# A nanobody against a bacterial MmcQ/YjbR family DNA-binding protein

Target sequence: MNINDLKNYCLNKKGVYIDFPFDDRTITFKIGSKMFALSDIKTGEEKNLKVNLKCNPELAMDLRNIYEGVIPGWHMNKKHWNSVFLNSDIPINEIFKMIDHSYELVFKSLKKSEKAKIEV

Starting nanobody, numbered sequentially along the chain: QVQLQESGGGLVQPGGSLRLSCAASGTISDDNLLGWYRQAPGKERELVASITEEGITNYAESVEGRFTISRDNVKNTLYLQMNSLKPEDTAMYYCRDIWKISWGQGTQVTVSS

Here is the predicted structure of the unmutated complex.
């Protein structure tokens, strides 16, 4: 899975847009005013490509126990965020579920007016 | 909305075998990551094994080579074959639909002479 695959999957979700809030090397995927995915694209090495995703805390602990490629979120709240390595021991369908889960958590946290604009 | 029911626990001698089952009512289908957990008295609940819909398995080091997780997607049933049982395997065993964050009620496994 490469950075274009990540971009395509995230951008296909309703209301998603990209932003570079820190520098041109850190991409965020956002809905409304909130991010649900963050990746450092500067490393360029696909073997080290990772995405930070929001996760239910209990589920986050489970996923870290199951997959070597899931670790506590780097530079994020470690209770609520995982770092997910895209070219690791994680089956691709499980990565898509992790992205979907993050999107859903962040969507639920949006203001009612923001949710209405996304039509979900 | 998935209801999970474990069965197959019991008393067994060291070195013996048991097969646990977990029946699901409702929709266990599609994209499920299923797992067996256990909790011994006074200890935290721990992952024993997990299996993806595609059949990709993961095992705790303490049970690898002795336990086998499997699933029957037609019957919506999860299994745990436990061989070469040891007293330290004594625990309440729970099945879980991990992505749905749901638990069964548990089945007791006791390994003693």
């Amino acid at each position: 899975m490469n950075i274009n695959d990540l971009k395509n999957y995230c951008l296909n979700k309703k209301g998603v847009y990209i932003d570079f809030p820190f520098d041109d090397r850190t991409i965020t995927f956002k809905i409304g005013s909130k991010m649900f995915a963050l990746s450092d694209i500067k490393t360029g090495e696909e073997k080290n490509l990772k995405v930070n995703l929001k996760c239910n805390p209990e589920l986050a602990m489970d996923l870290r126990n199951i997959y070597e490629g899931v670790i506590p979120g780097w530079h994020m709240n470690k209770k609520h965020w995982n770092s997910v390595f895209l070219n690791s021991d994680i089956p691709i369908n499980e990565i898509f579920k992790m992205i979907d889960h993050s999107y859903e958590l962040v969507f639920k946290s949006l203001k009612k007016s923001e949710k209405a604009k996304i039509e979900v | 909305q998935v209801q999970l029911q474990e069965s197959g626990g019991g008393l067994v001698q060291p070195g013996g075998s048991l097969r646990l089952s977990c029946a699901a009512s409702g929709t266990i289908s599609d994209d499920n990551l299923l797992g067996w957990y256990r909790q011994a008295p006074g200890k935290e609940r721990e992952l024993v094994a997990s299996i993806t819909e595609e059949g990709i398995t993961n095992y705790a080091e303490s049970v690898e080579g002795r336990f086998t997780i499997s699933r029957d997607n037609v019957k919506n049933t999860l299994y745990l074959q436990m061989n070469s049982l040891k007293p330290e395997d004594t625990a309440m065993y729970y099945c879980r639909d991990i992505w749905k964050i749901s638990w069964g009620q548990g089945t007791q496994v006791t390994v003693s002479s």

Nothing here is measured in the laboratory: all structures and effects on binding are computational predictions.

## CDR3 and CDR2 around the target's Asp62 and Ile66

Round 1 applies p.Arg96Leu/p.Ile98Phe to CDR3 of the starting design, and predicted affinity is lower. The binder's Arg96 forms salt bridges with the target's Glu58 and Asp62, whereas leucine only grazes target Leu59. Phe98 fits more closely than isoleucine against the target's Leu59, Asp62, Leu63 and Ile66. The likely lesson is that extra hydrophobic contact does not repay leaving those carboxylates without a positive partner. The starting design remains the parent, the design that each new variant is built on and compared with.

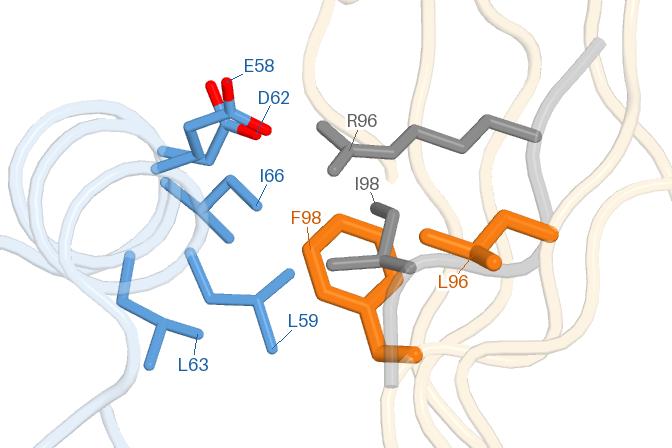
The swaps p.Arg96Leu/p.Ile98Phe beside target Glu58, Leu59, Asp62, Leu63 and Ile66, with old side chains gray, new ones orange and target residues blue. These views use one predicted model apiece and draw its polar contacts as dashes; some don't hold up in repeat predictions, and the text doesn't count them.

In round 2, p.Glu53Pro/p.Asn58Lys in CDR2 gives higher predicted affinity. The binder's Glu53 has no lasting contact, while proline rests against target Glu94, and removing a negative charge near that glutamate may help. Lys58 gives up asparagine's hydrogen bond to the backbone of target Ile66 but still lies against that residue. The binder's Leu33 also settles onto target Ile66 and Tyr67, although Glu54 loses its hydrogen bond to target Asn93. Neither swap can be credited alone, and both pass into the new parent.

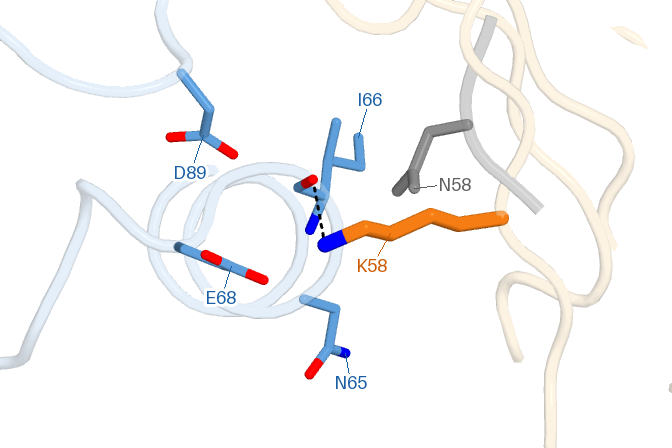
The swap p.Asn58Lys with target Asn65, Ile66, Glu68 and Asp89.

Round 3 tries p.Pro53His/p.Ile98Arg, and predicted affinity is far lower. In the parent, Pro53 touches target Glu94 and Ile98 touches target Ile66. The variant cannot be placed reliably on the target, so there are no new contacts to interpret. A charged arginine may be hard to accommodate beside Ile66, but histidine could contribute too. The parent stays.

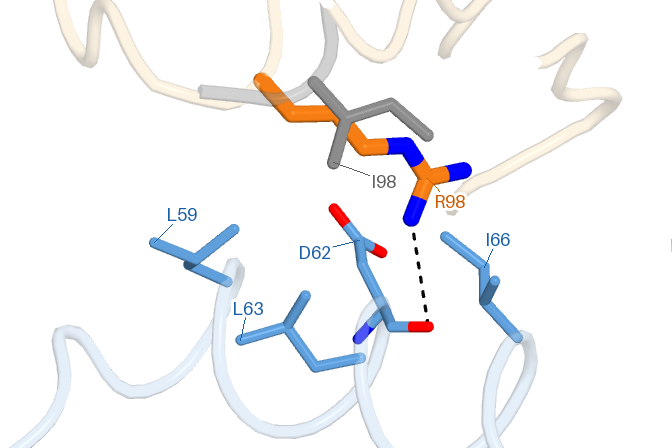
The swap p.Ile98Arg with target Leu59, Asp62, Leu63 and Ile66.

With p.Lys58Gln/p.Ile98Pro, round 4 also has much lower predicted affinity. Both original binder residues lean on target Ile66. Glutamine hardly reaches it, and proline only brushes target Leu59 and Asp62. Coverage of this hydrophobic spot thus thins from both sides, and proline's rigid backbone may also distort CDR3. The pair is dropped.

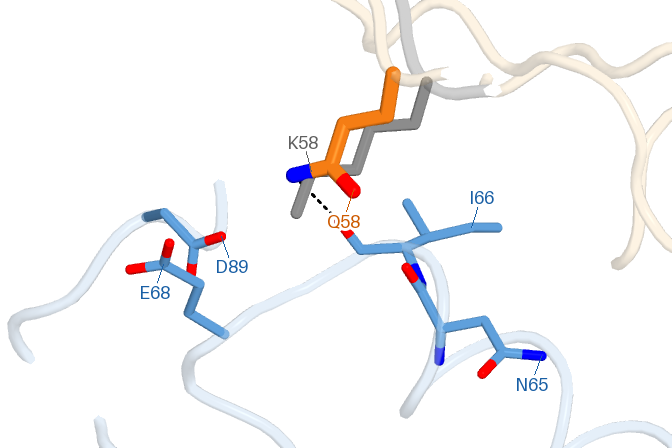
The swap p.Lys58Gln with target Asn65, Ile66, Glu68 and Asp89.

Round 5 makes p.Ser50Ile/p.Lys58Leu in CDR2, and predicted affinity is again far lower than the parent's. The binder's Ser50 and Lys58 both contact target Ile66, but the variant yields no trustworthy binding arrangement. A hydrophobic neighbor does not automatically call for hydrophobic replacements: isoleucine may crowd the space that serine fills, and leucine removes a positive charge near acidic target residues. Neither is kept.

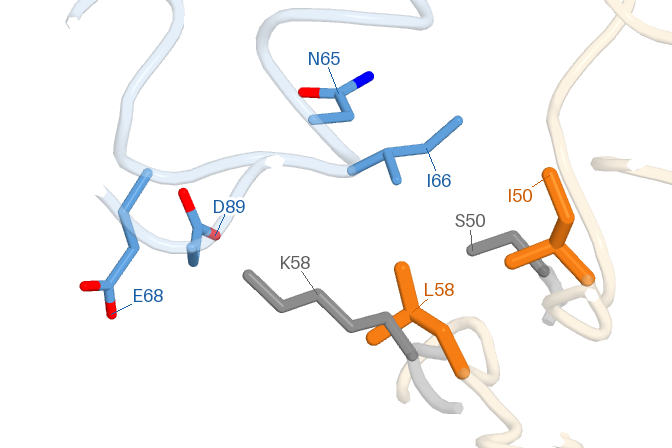
The swaps p.Ser50Ile/p.Lys58Leu with target Asn65, Ile66, Glu68 and Asp89.

For p.Lys58Glu/p.Ile98Leu in round 6, predicted affinity is lower. The binder's new glutamate only skims target Asn65 and Ile66, and its negative charge probably suits the nearby target Glu68 and Asp89 poorly. Leu98 meets target Leu59 in place of Ile66, showing that even an isomer can redirect a contact. The parent is unchanged.

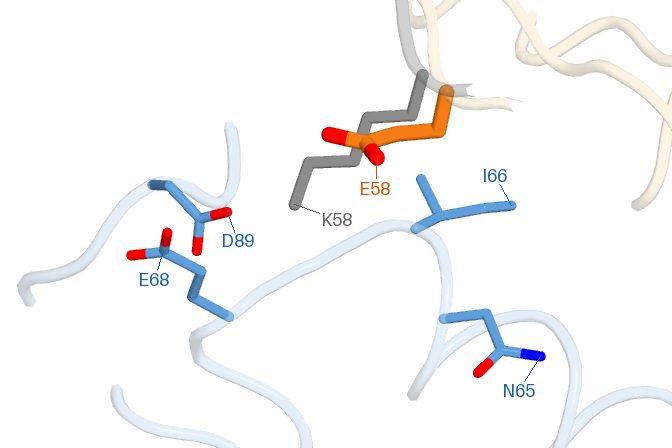
The swap p.Lys58Glu with target Asn65, Ile66, Glu68 and Asp89.

## From the target's Asn56 to its Asp89 and Lys97

Round 7 introduces p.Lys100Arg/p.Ile101Met in CDR3, and predicted affinity is higher. Neither lysine nor arginine at binder position 100 engages the target consistently. Ile101 is also out of contact in this parent, but the longer, flexible methionine reaches target Asn56 and Leu59. The salt bridges from binder Arg96 to target Glu58 and Asp62, absent from the parent's model, return, and framework Leu47 shifts from target Asp62 to Asn65. Methionine is the more visible contributor, though it is not tested alone. This variant becomes the parent.

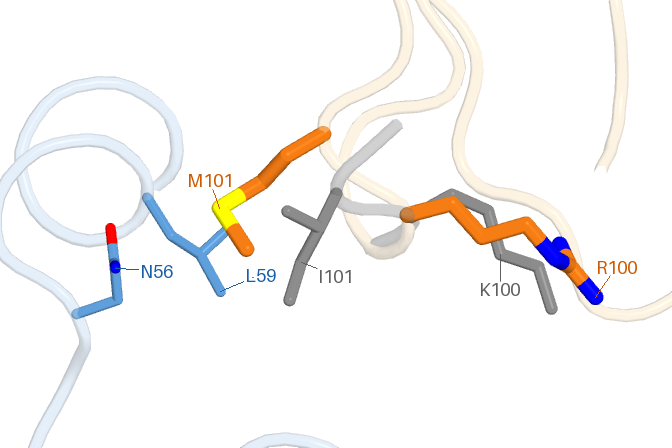
The swaps p.Lys100Arg/p.Ile101Met with target Asn56 and Leu59.

Next comes p.Lys58Val/p.Arg96Phe in round 8, with far lower predicted affinity. In the current parent, the binder's Lys58 forms a salt bridge with target Asp89, and valine offers only contact with target Ile66. Phe96 loses the bridges to target Glu58 and Asp62 and finds no other partner. Framework Arg45 picks up Asp62, but that apparently cannot offset removing positive charge at both sites. The parent stands.

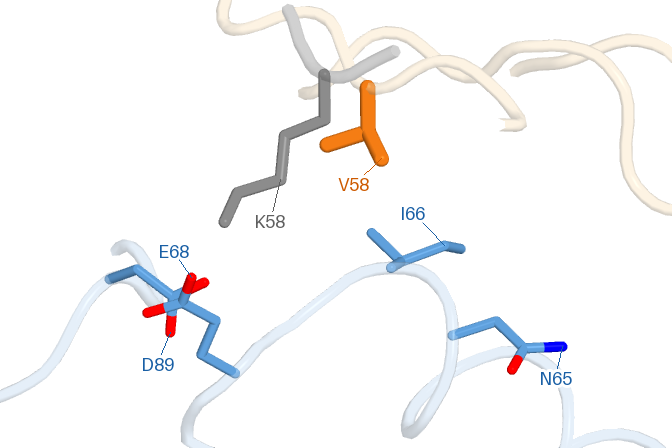
The swap p.Lys58Val with target Asn65, Ile66, Glu68 and Asp89.

Round 9 pairs CDR1 and CDR2 swaps, p.Asp31Val/p.Glu54His, and predicted affinity comes out lower. Binder residue 31 keeps its hydrogen bond to target Lys97, which uses the backbone. His54 sits more firmly on target Pro91 than glutamate does, while binder Leu47 leaves target Asn65. These small changes do not clearly explain the decline, and the swaps are set aside.

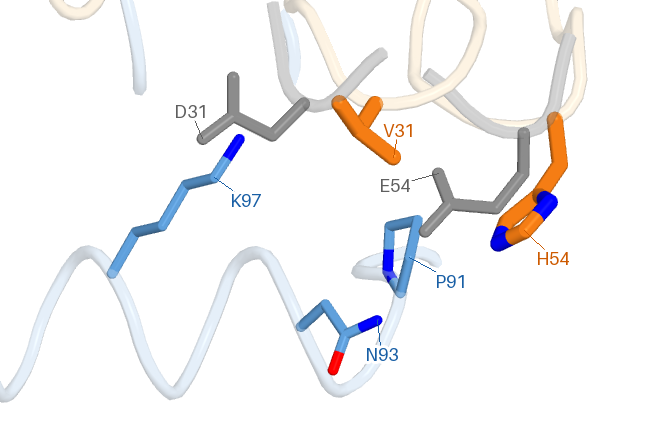
The swaps p.Asp31Val/p.Glu54His with target Pro91, Asn93 and Lys97.

## The target's helical face and acidic patch

In round 10, CDR3 receives p.Arg96Gln/p.Trp99Phe, and predicted affinity is much lower. The binder's Trp99 lies against target Leu59, Leu63, Lys97, Met98 and His101, and hydrogen-bonds to target Glu94. Phenylalanine keeps most of that packing, but it is too small to reach His101 and lacks the indole NH for the hydrogen bond. Neutral Gln96 also loses the bridges to target Glu58 and Asp62. Either loss could be costly, and the parent is retained.

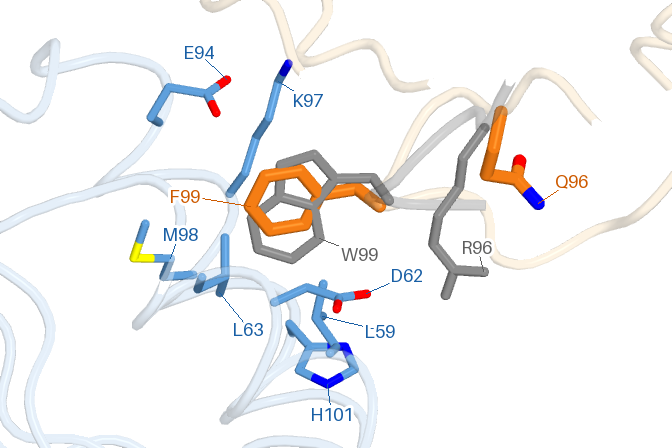
The swaps p.Arg96Gln/p.Trp99Phe with target Leu59, Asp62, Leu63, Glu94, Lys97, Met98 and His101.

Round 11 tests p.Leu33Asn/p.Arg96Lys, for which predicted affinity is lower. The binder's Lys96 preserves the salt bridges to target Glu58 and Asp62. In CDR1, Asn33 trades leucine's packing against target Ile66, Tyr67 and Glu94 for hydrogen bonds to the last two. Polar groups must shed water to make such bonds, so the exchange may return less than the hydrophobic contact it costs. The variant is not carried forward.

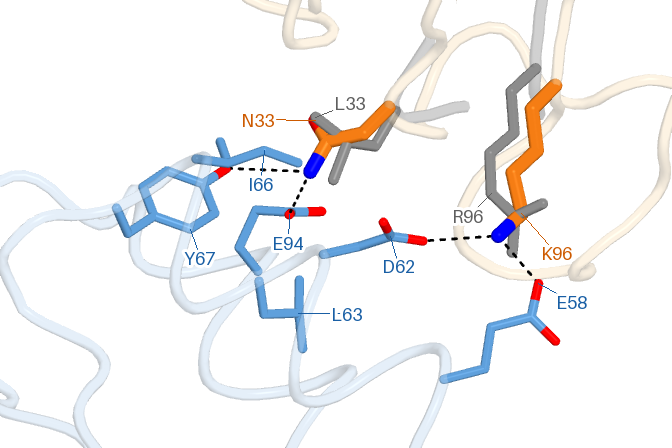
The swaps p.Leu33Asn/p.Arg96Lys with target Glu58, Asp62, Leu63, Ile66, Tyr67 and Glu94.

Round 12 combines p.Ile56Leu/p.Arg96Lys, and this time predicted affinity is higher. Lys96 again bridges to target Glu58 and Asp62, while the binder's Leu56 in CDR2, like isoleucine, only grazes target Pro91. Elsewhere, binder Ile98 gains contact with target Asp62 and Met101 with target Glu58, suggesting a closer fit for CDR3. Since the same lysine appears in round 11, Asn33 is the likelier cause of that decline. Both swaps enter the new parent.

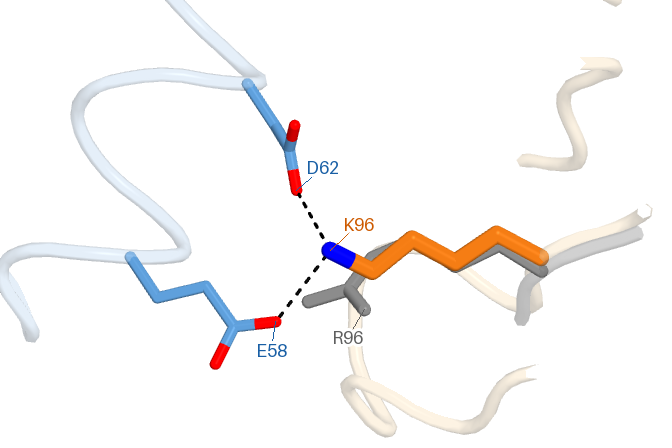
The swap p.Arg96Lys with target Glu58 and Asp62.

## CDR1 and its neighbors, between the target's Ile66 and Lys97

With p.Asp31Asn/p.Ser50Arg in round 13, predicted affinity is lower. The binder's Asn31 retains the backbone hydrogen bond to target Lys97 but no longer lies against it. Arg50 keeps serine's contact with target Ile66 and adds a hydrogen bond to its backbone. However, binder Lys58 leaves target Asp89 for the backbone of Asn65, so the large new cation may displace a useful salt bridge. The parent holds.

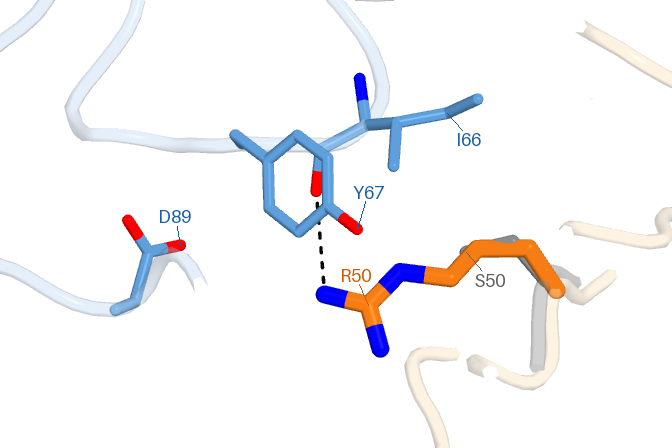
The swap p.Ser50Arg with target Ile66, Tyr67 and Asp89.

Round 14, p.Leu33Val/p.Ile98Trp, gives far lower predicted affinity. The shorter Val33 loses leucine's hold on target Ile66 and only brushes Tyr67 and Glu94. Trp98 extends beyond isoleucine's contacts with target Asp62 and Ile66 to Leu59 and Leu63. Meanwhile, binder Ser50 loses target Ile66, and the bridges from Lys58 to target Asp89 and from Lys96 to target Asp62 disappear. The bulky ring may push its neighbors out of position. Both swaps are discarded.

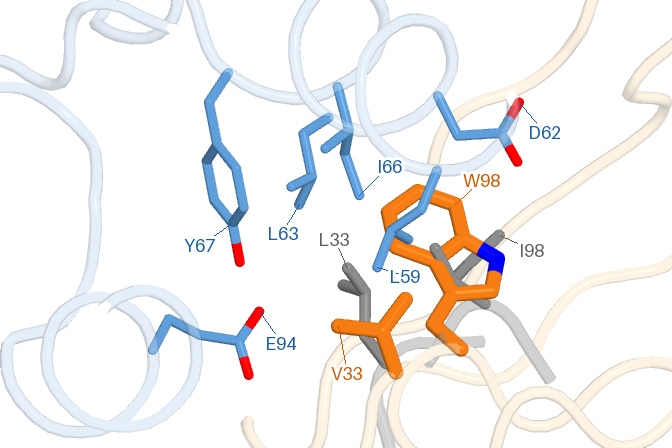
The swaps p.Leu33Val/p.Ile98Trp with target Leu59, Asp62, Leu63, Ile66, Tyr67 and Glu94.

After p.Asp30Ser/p.Asp31Tyr in round 15, predicted affinity is essentially unchanged. Binder position 30 stays clear of the target with either residue. Tyr31 loses aspartate's packing against target Lys97 but keeps the backbone hydrogen bond, which may explain why so different a side chain is tolerated. Contacts from binder Leu33 to target Glu94 and from Ile98 to target Ile66 fade without evident cost. The parent stays.

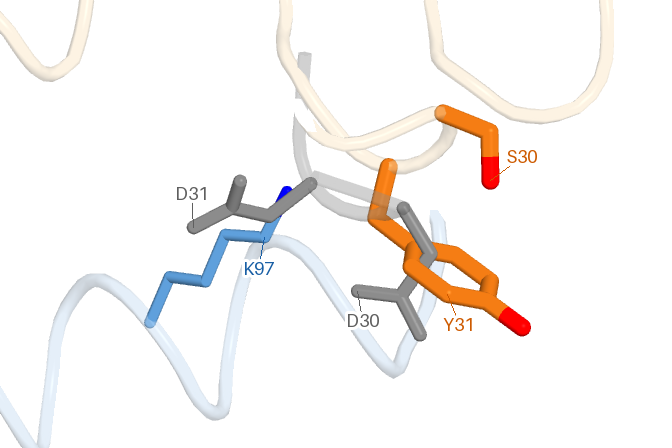
The swaps p.Asp30Ser/p.Asp31Tyr with target Lys97.

Round 16 brings p.Asp31Asn/p.Pro53Tyr, and predicted affinity is about level with the parent's. The binder's Asn31 preserves both the packing and the backbone hydrogen bond with target Lys97. Pro53 by now only skims target Glu94 and Lys97, so little seems lost when tyrosine fails to engage. The tolerance of Asn31 here points toward Arg50 as the liability in round 13. Neither swap is adopted.

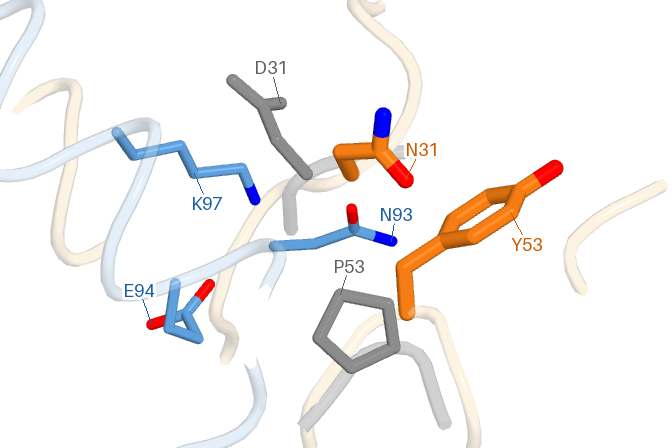
The swaps p.Asp31Asn/p.Pro53Tyr with target Asn93, Glu94 and Lys97.

In round 17, p.Leu33Arg/p.Thr52Lys leaves predicted affinity far lower. Arg33 makes only glancing contact with target Ile66, Tyr67 and Glu94, in place of leucine's close fit against Ile66 and Glu94. In CDR2, Lys52 keeps threonine's contact with target Tyr67, loses Pro91 and forms a salt bridge with Asp89. Binder Lys58 loses its own bridge to that aspartate, so the new bridge merely replaces an old one. Binder Ser50 also leaves target Ile66, and Trp99 leaves target His101. The parent is kept.

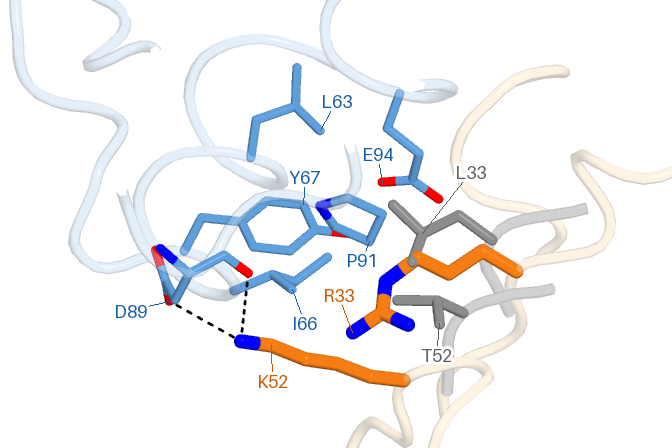
The swaps p.Leu33Arg/p.Thr52Lys with target Leu63, Ile66, Tyr67, Asp89, Pro91 and Glu94.

## The whole interface

The best design is the one from round 12, carrying p.Glu53Pro/p.Ile56Leu/p.Asn58Lys/p.Arg96Lys/p.Lys100Arg/p.Ile101Met. Its predicted affinity is far higher than the starting design's, and its interface is modelled with confidence.

Final sequence: QVQLQESGGGLVQPGGSLRLSCAASGTISDDNLLGWYRQAPGKERELVASITPEGLTKYAESVEGRFTISRDNVKNTLYLQMNSLKPEDTAMYYCKDIWRMSWGQGTQVTVSS

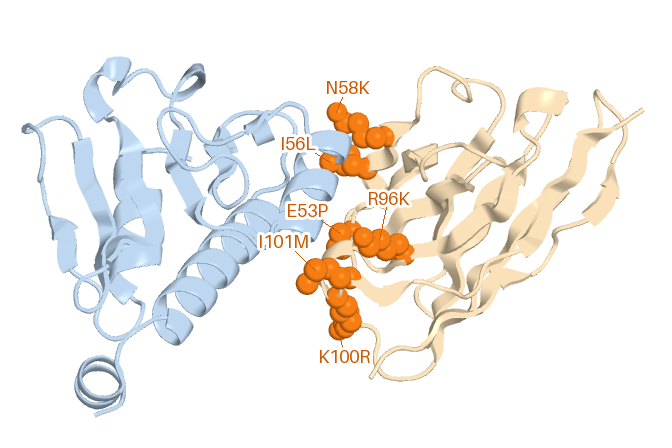
The final complex, with the target pale blue, the binder pale orange and side chains that differ from the start shown as orange spheres.

Because every round changes a pair of residues, preferences at single positions are inferences. The predictions favor positive side chains at two binder sites: lysine or arginine at 96 for target Glu58 and Asp62, and lysine at 58 for target Asp89. They also favor Trp99, which combines a broad hydrophobic fit against the target's helices with a hydrogen bond to Glu94, and a flexible Met101 reaching toward target Asn56.

Around target Ile66, the predictions favor a close fit from the binder's Leu33, Ile98 and small Ser50, with Thr52 against target Tyr67 and Pro91. Framework Tyr37 adds a hydrogen bond to target Asp62. Binder positions 30, 31 and 53 look more permissive, and residue 31 holds target Lys97 through its backbone.

The changes to avoid, on these predictions, are removing the positive charge at binder position 58 or 96, shrinking Trp99, making position 33 shorter or polar, and replacing Ile98, even with a larger ring. Extra cations at 50 or 52 are disfavored too, probably because their new contacts come at the expense of existing ones.